# Reshaping a minibinder against a Corynebacterium DUF218 protein

The target was a DUF218 domain-containing protein from Corynebacterium.

Target sequence: MKPEAVVVLGAAQYDGRPSRILRARLEEALRVPAECPIVTVGGKLPGDRFTEAEVGKTYLDDALQQESGGGARRRPPRNVYAVTNGSDTRGSLEAVREAHPFRNVVIVTDPLHRLRTYLIARELGFSARVVGVKDFTYTPQQAAWWRYLAHEGGGMVVLAAGHVFSAETARKLRSFLHYIEGWFRPSRKLRHTQLRKKS

Starting minibinder sequence: SRAARLFPSERDLEAFKAELRRAMREARGDRARAEAAFERLKREYGEERGLLLSEPVRDIFVQAALRPANPVEDDNAIDDIEDFLVPR

Backbone model:
């Protein structure tokens, strides 16, 4: 079954320079055996010159040019599309879904992030296979590996809490607060458990 | 690691990484504080350790400090900084 796109989740970039993690994801995307387009996704901080998606696209376009530029062949280069918004995994996949009709995708990310990425993609209606970078920077002998695992654990707790505090639960709580508002004078804005995290 | 050869011991390397994490946290979200923290680190490690904290190191440190706190991204930045460390 052929994927419609390979989606590369964004990671840190430094004024046009991909971080080690971002570069590893981009290289892994080149190794996925598919002829479909590649989608890079990720935004920027206010004041940055480049988005993560743009840095990723430049990297891949350069790499693909080198593969095709030395021969007499007339094959067009593989398309790379940048989706320049998305500040976390959910926001990024929402942005890809909004910008493109792709539903059957390969998503490239870090090995420890595969499960949470898969679950979010499934919630958003993707038919996804999630590929982890094979030469991942960290091993269990490093503290960073355990910090990453802990971070993913926290993200899984947040994801699970989102299911418990569904739109119906939020609606019920909102209705109850509106009902008692006439007895008291609360001016407090009720924040829902909608969570924004870059992961 | 390659960076380990620039320090007298593994303990000194880990102290440097811990100082980077602390400085990122203290400067979090404020470019002026991040740039000032970097200049302090550059002087301190240049004078005491003979270590050049170059322009690529500044770029990585400042960008990391401007991002929301994230231990994965902070570790990523520290690893990238290590690749650019050179003796003065």
């Amino acid at each position: 079954m052929k994927p419609e796109a390979v989606v590369v989740l964004g990671a840190a970039q430094y004024d046009g320079r991909p971080s080690r993690i971002l570069r590893a994801r981009l290289e892994e995307a080149l190794r996925v055996p598919a002829e479909c387009p590649i989608v890079t996704v990720g935004g920027k901080l206010p004041g940055d010159r480049f988005t993560e998606a743009e840095v990723g696209k430049t990297y891949l376009d350069d790499a693909l040019q080198q593969e095709s530029g030395g021969g007499a062949r007339r094959r067009p280069p593989r398309n790379v599309y940048a989706v320049t918004n998305g500040s976390d995994t959910r926001g990024s996949l929402e942005a890809v879904r909004e910008a493109h009709p792709f539903r059957n995708v390969v998503i490239v990310t870090d090995p420890l992030h595969r499960l949470r990425t898969y679950l979010i993609a499934r919630e958003l209606g993707f038919s996804a296979r999630v590929v982890g970078v094979k030469d991942f920077t960290y091993t269990p002998q490093q503290a960073a590996w355990w910090r990453y695992l802990a971070h993913e654990g926290g993200g899984m707790v947040v994801l699970a809490a989102g299911h418990v505090f569904s739109a119906e639960t939020a609606r019920k709580l909102r209705s109850f607060l509106h009902y008692i508002e006439g007895w008291f004078r609360p001016s407090r804005k009720l924040r829902h458990t909608q969570l924004r995290k870059k992961s | 690691s390659r960076a380990a050869r620039l320090f007298p011991s593994e303990r000194d390397l880990e102290a440097f990484k811990a100082e980077l994490r602390r400085a990122m946290r203290e400067a979090r979200g404020d470019r002026a504080r991040a740039e000032a923290a970097f200049e302090r680190l550059k002087r301190e490690y240049g004078e005491e350790r003979g270590l050049l904290l170059s322009e690529p190191v500044r770029d990585i440190f400042v960008q990391a400090a401007l991002r929301p706190a994230n231990p994965v991204e902070d570790d990523n930045a520290i690893d990238d900084i290590e690749d650019f460390l050179v003796p003065r």

All structures and outcomes here were computed, and none was tested experimentally.

## Round 1

With glutamate in place of the binder's Gln63, predicted binding was stronger, and this became the working design. The glutamate still lay against target Tyr14 and also reached Leu45. That extra packing apparently outweighed the nearby negative charge of target Asp48 and a lost hydrogen bond from binder Arg67 to the backbone of target Gln13.

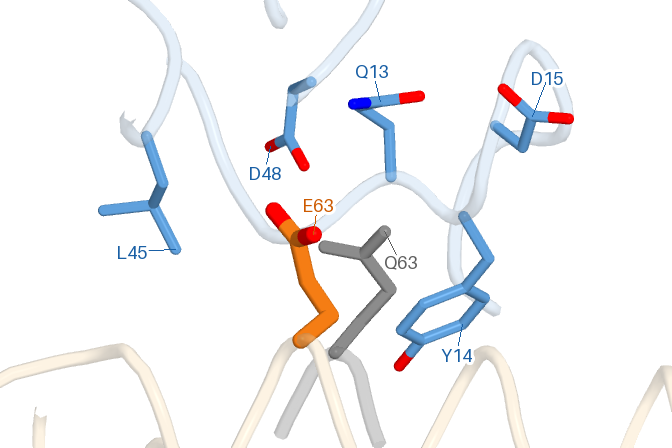
Glutamate (orange) in place of Gln63 (gray), with target Tyr14, Leu45 and Asp48 (blue). Here and below, any dashes link polar atoms that lie close in one sampled model; the discussion ignores those that don't recur across predictions.

## Round 2

Valine in place of Arg67 and alanine in place of Asp75 made predicted binding far weaker. Arg67 had formed a salt bridge with target Glu52, and Asp75 with target Arg147. Small nonpolar side chains can form neither, a plausible explanation, although the variant could not be reliably positioned on the target.

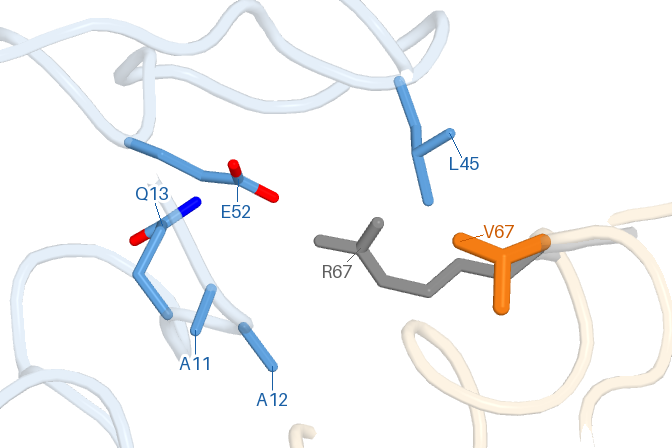
Valine in place of Arg67, overlaid on the earlier pose, with target Ala12, Leu45 and Glu52.

## Round 3

Given phenylalanine in place of Ile60, the binder was predicted to bind much more weakly. Either side chain touched target Tyr14, but binder Glu63 now lost its packing and binder Arg67 its salt bridge. The larger ring may have crowded its neighbours.

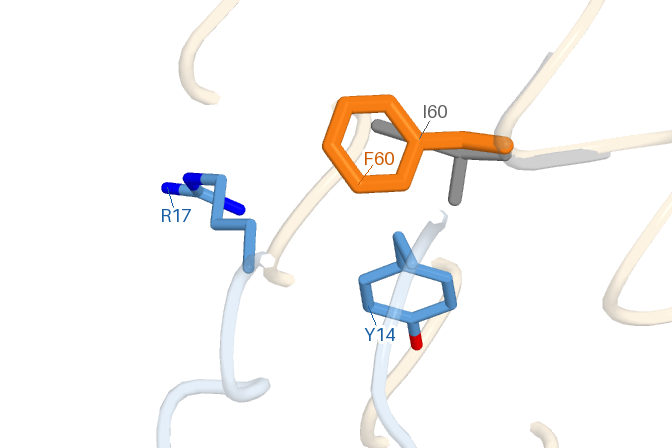
Phenylalanine in place of Ile60, with target Tyr14 and Arg17 in the new pose.

## Round 4

Aspartate in place of Glu63 and glutamate in place of Phe84 strengthened predicted binding, and both were kept. Asp63 stayed against target Tyr14 but no longer reached Leu45. Phe84 had lacked a stable partner in the working design, whereas Glu84 formed a salt bridge with target Arg17. That pairing probably helped, though neither substitution was tested alone.

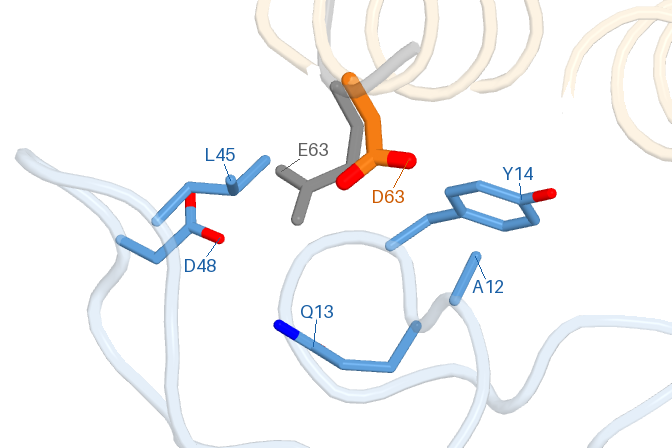
Aspartate in place of Glu63, with target Tyr14, Leu45 and Asp48.

## Round 5

With glutamate in place of Arg21 and tryptophan in place of Glu84, predicted binding was weaker. The first substitution removed a positive charge near target Arg147 but made no lasting contact. The tryptophan only grazed target Arg17, so losing that salt bridge may have cost more than easing the repulsion gained.

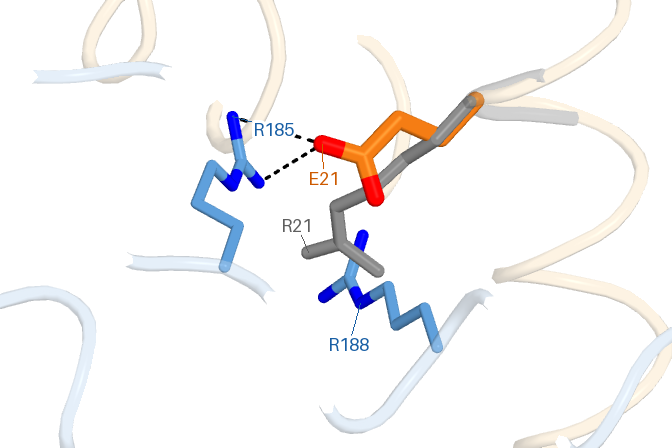
Glutamate in place of Arg21, with target Arg185 and Arg188 in the new pose.

## Round 6

Arginine in place of Asn70 and isoleucine in place of Asp80 left predicted binding far weaker, with no trustworthy placement of the binder. Asn70 had merely brushed target His151, while Asp80 had hydrogen-bonded to target Tyr14 and the Arg20 backbone. Isoleucine's side chain cannot make those bonds, which made it the likelier cause.

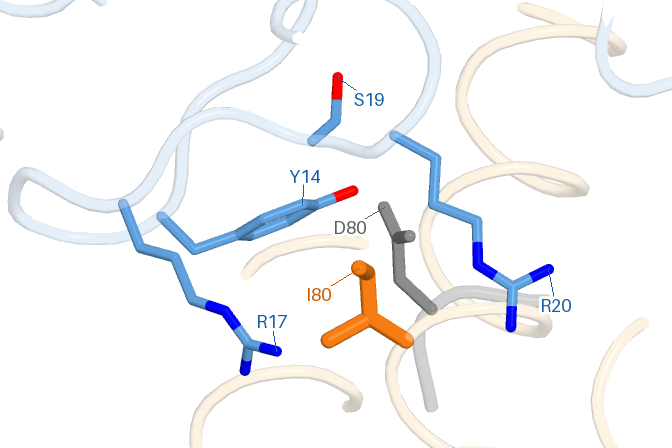
Isoleucine in place of Asp80, with target Tyr14, Ser19 and Arg20.

## Round 7

A variant with tryptophan in place of both Arg67 and Asp80 was predicted to bind far more weakly. The rings found packing, but the salt bridge to target Glu52 and the hydrogen bonds to Tyr14 and Arg20 disappeared. The binder shifted, and its Arg31 lost its hold on target Pro46 and Asp48. Bulk seemed a poor exchange for matched polar contacts.

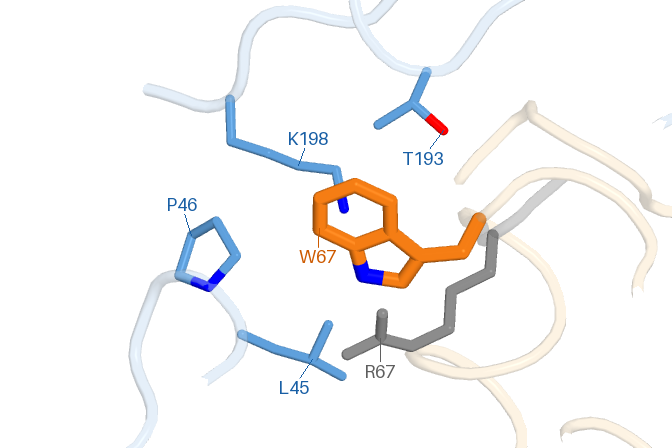
Tryptophan in place of Arg67, with target Leu45 and Thr193 in the new pose.

## Round 8

Serine in place of Asp59 and tyrosine in place of Ala77 greatly weakened predicted binding. Both original residues had only skimmed the target. The tyrosine settled against target Ala12 and Tyr14, but binder Arg67 left Ala12, and binder Arg31 again lost its polar contacts. Filling this space may have displaced more useful interactions.

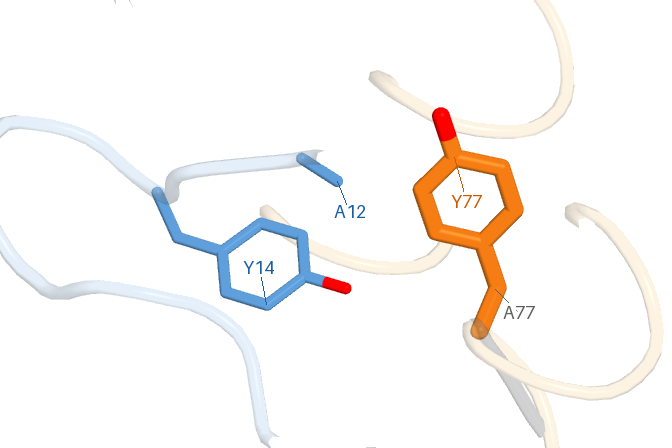
Tyrosine in place of Ala77, with target Ala12 and Tyr14 in the new pose.

## Round 9

With histidine in place of Asp75 and glutamate in place of Asp83, predicted binding was about the same, and neither was adopted. The histidine gave up the salt bridge to target Arg147 but rested against Tyr138 and Ala144, while Glu83 preserved the pairing with target Arg20. Added packing may have offset the loss.

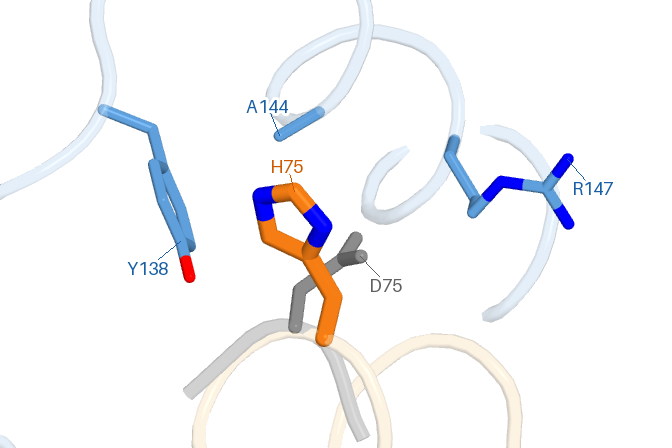
Histidine in place of Asp75, with target Tyr138, Ala144 and Arg147.

## Round 10

Phenylalanine in place of Val72 and arginine in place of Pro87 gave a binder predicted to bind more tightly, and both entered the working design. Val72 had touched target Tyr148 and His151, whereas the ring spread across Tyr138, Ala144, Arg147 and Tyr148, a patch whose tyrosines suit an aromatic partner. Arg87 made no lasting contact, so the phenylalanine was the likelier contributor, though it was not tested alone.

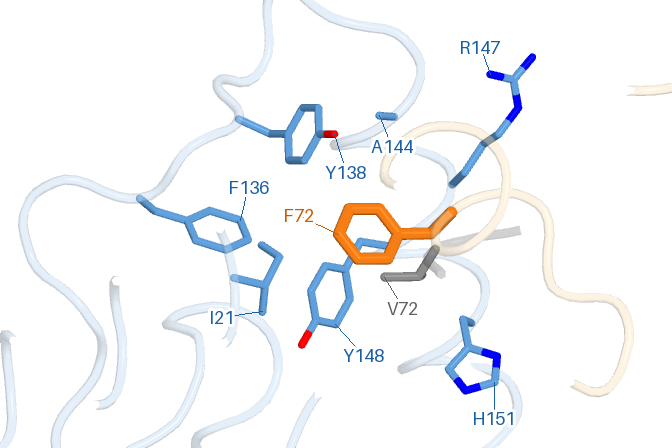
Phenylalanine in place of Val72, with target Tyr138, Ala144, Arg147 and Tyr148.

## Round 11

With serine in place of Ile60 and leucine in place of Phe72, predicted binding was much weaker. Serine still touched target Tyr14 but offered less nonpolar surface. Of the ring's target partners, leucine retained only Tyr148. Thinner packing at either site could have been responsible.

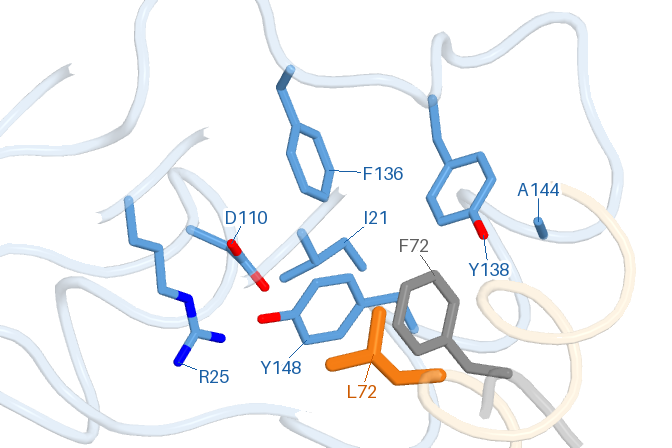
Leucine in place of Phe72, with target Tyr138, Ala144 and Tyr148.

## Round 12

Serine in place of Arg2 and glutamate in place of Asp80 left predicted binding essentially unchanged, so the working design stood. Binder position 2 had no stable target contact either way. Glu80 lost the hydrogen bond to target Tyr14 and the salt bridge Asp80 by now made with target Arg20. However, it lay against both and bonded to the Arg20 backbone, apparently a fair exchange.

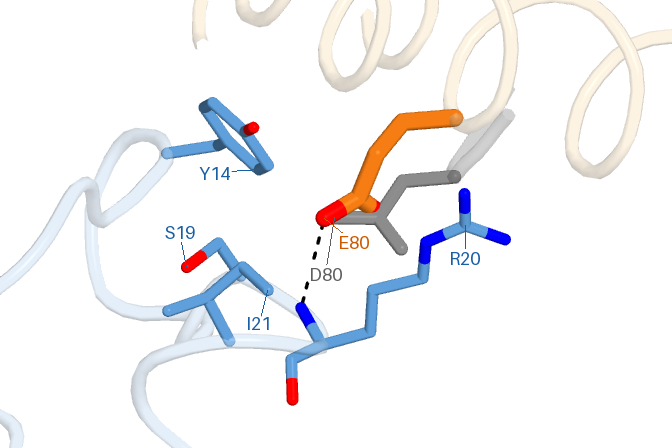
Glutamate in place of Asp80, with target Tyr14, Ser19 and Arg20.

## Round 13

Carrying lysine in place of Arg31 and glutamate in place of Asn76, the binder was predicted to bind far more weakly. Despite its positive charge, lysine reproduced neither arginine's salt bridge to target Asp48 nor its bond to the Pro46 backbone. Glutamate lost asparagine's hydrogen bonds to target Arg20 and Tyr138, and the binder moved. The arrangement of polar groups may have mattered at both sites.

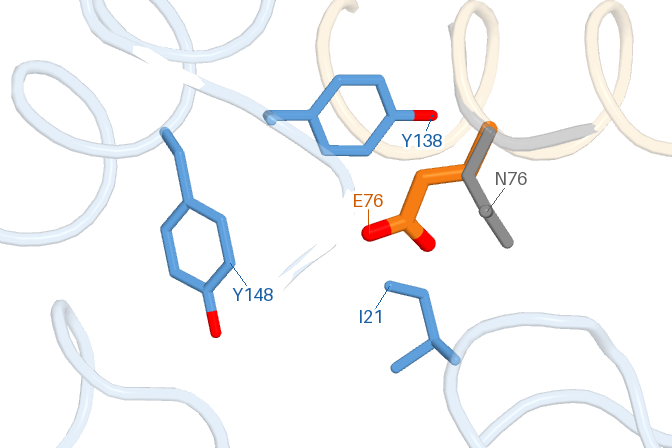
Glutamate in place of Asn76, with target Ile21, Tyr138 and Tyr148 in the new pose.

## Round 14

Tryptophan in place of both Pro56 and Asn76 weakened predicted binding. At position 56, a backbone hydrogen bond to target Arg17 gave way to packing. Trp76 lay against target Ile21, Tyr138 and Tyr148 without asparagine's hydrogen bonds. Binder Phe72 also left target Tyr138 and Ala144, suggesting that the neighbouring rings competed for room.

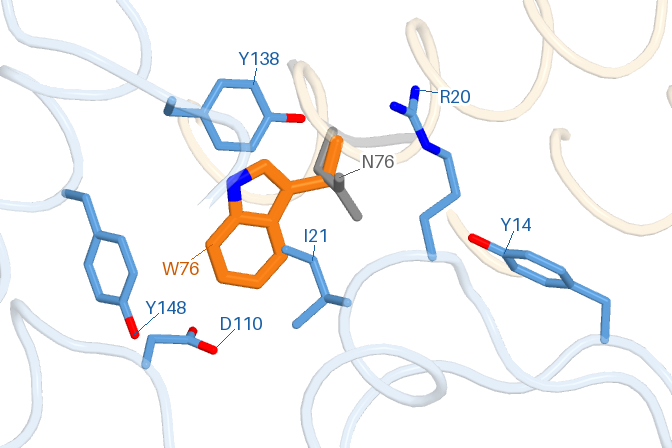
Tryptophan in place of Asn76, with target Ile21, Tyr138 and Tyr148.

## Round 15

With asparagine in place of Asp59 and leucine in place of Asp80, predicted binding was far weaker. Asn59 turned a like-charge encounter with target Asp15 into a hydrogen bond, but Leu80 could not keep the polar contacts to target Tyr14 and Arg20. The binder repositioned and its Arg31 disengaged, probably swamping any local gain.

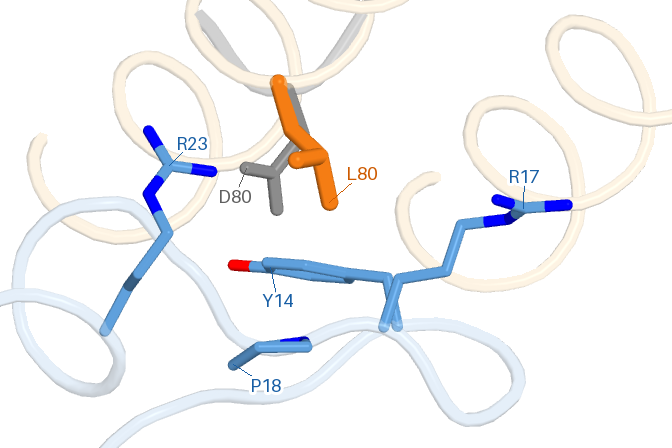
Leucine in place of Asp80, with target Tyr14 and Arg17 in the new pose.

## Round 16

Tyrosine in place of Arg31 and asparagine in place of Asp80 sharply weakened predicted binding. The tyrosine found no stable hold on the target's Pro46 to Asp48 loop. Asn80 bonded to the backbone of target Arg20 but lacked the charge for a salt bridge, and the binder shifted. Either lost charge pair could have contributed.

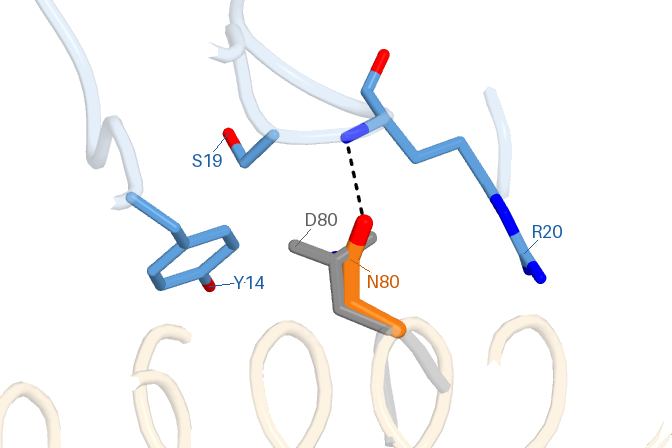
Asparagine in place of Asp80, with target Tyr14, Ser19 and Arg20 in the new pose.

## Round 17

With arginine in place of the binder's Glu48 and glutamate in place of Phe72, the variant was predicted to bind much more weakly. Binder position 48 made no lasting target contact before or after. Glu72 kept only target Tyr148 as a packing partner and sat near the negative charge of target Glu152, so lost packing and repulsion were plausible causes.

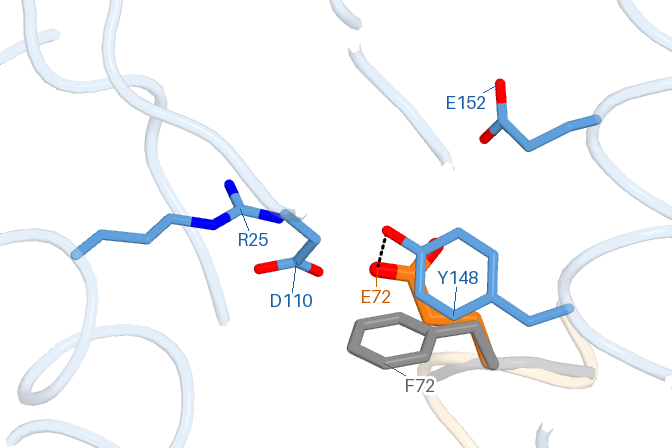
Glutamate in place of Phe72, with target Tyr148 and Glu152 in the new pose.

## The final design

The best design came from round 10 and carried Asp63, Phe72, Glu84 and Arg87. It was predicted to bind far more tightly than the starting minibinder, with a confidently modelled interface.

Final sequence: SRAARLFPSERDLEAFKAELRRAMREARGDRARAEAAFERLKREYGEERGLLLSEPVRDIFVDAALRPANPFEDDNAIDDIEDELVRR

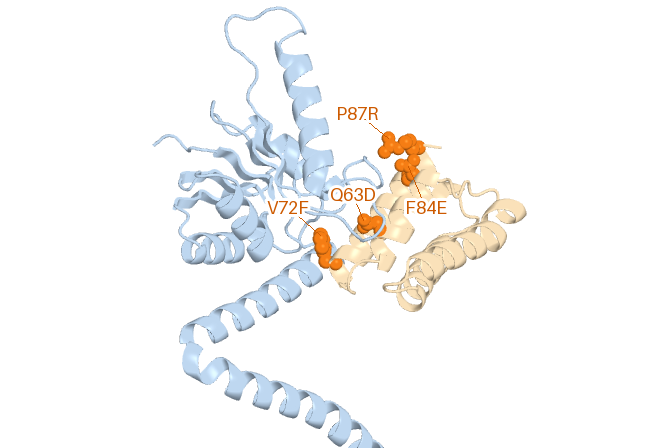
The final complex, with the target pale blue, the binder pale orange and side chains that differ from the start as orange spheres.

## What this target wants from a binder

The predictions favored an acidic face on the binder's fifth helix, with Asp79, Asp80 and Asp83 around target Arg20, and Glu84 paired with target Arg17. Glutamate was tolerated at binder positions 80 and 83, and histidine at 75. Every variant without an acid at 80 fared far worse, although each also carried another substitution.

On the same helix, they favored phenylalanine at 72 against target Tyr138 and Tyr148, beside a compact, hydrogen-bonding Asn76. Elsewhere, the preferred binder used Arg31 to hold the target's Asp48 loop, Arg67 to pair with target Glu52, and Ile60 and Asp63 to flank target Tyr14.

The predictions disfavored large rings at binder positions 60, 76 and 77, a smaller or acidic residue at 72, and most exchanges of polar contacts for nonpolar bulk. Because substitutions usually came in pairs, most of these preferences remain inferences. New contacts tended to pay off only when the established ones largely survived.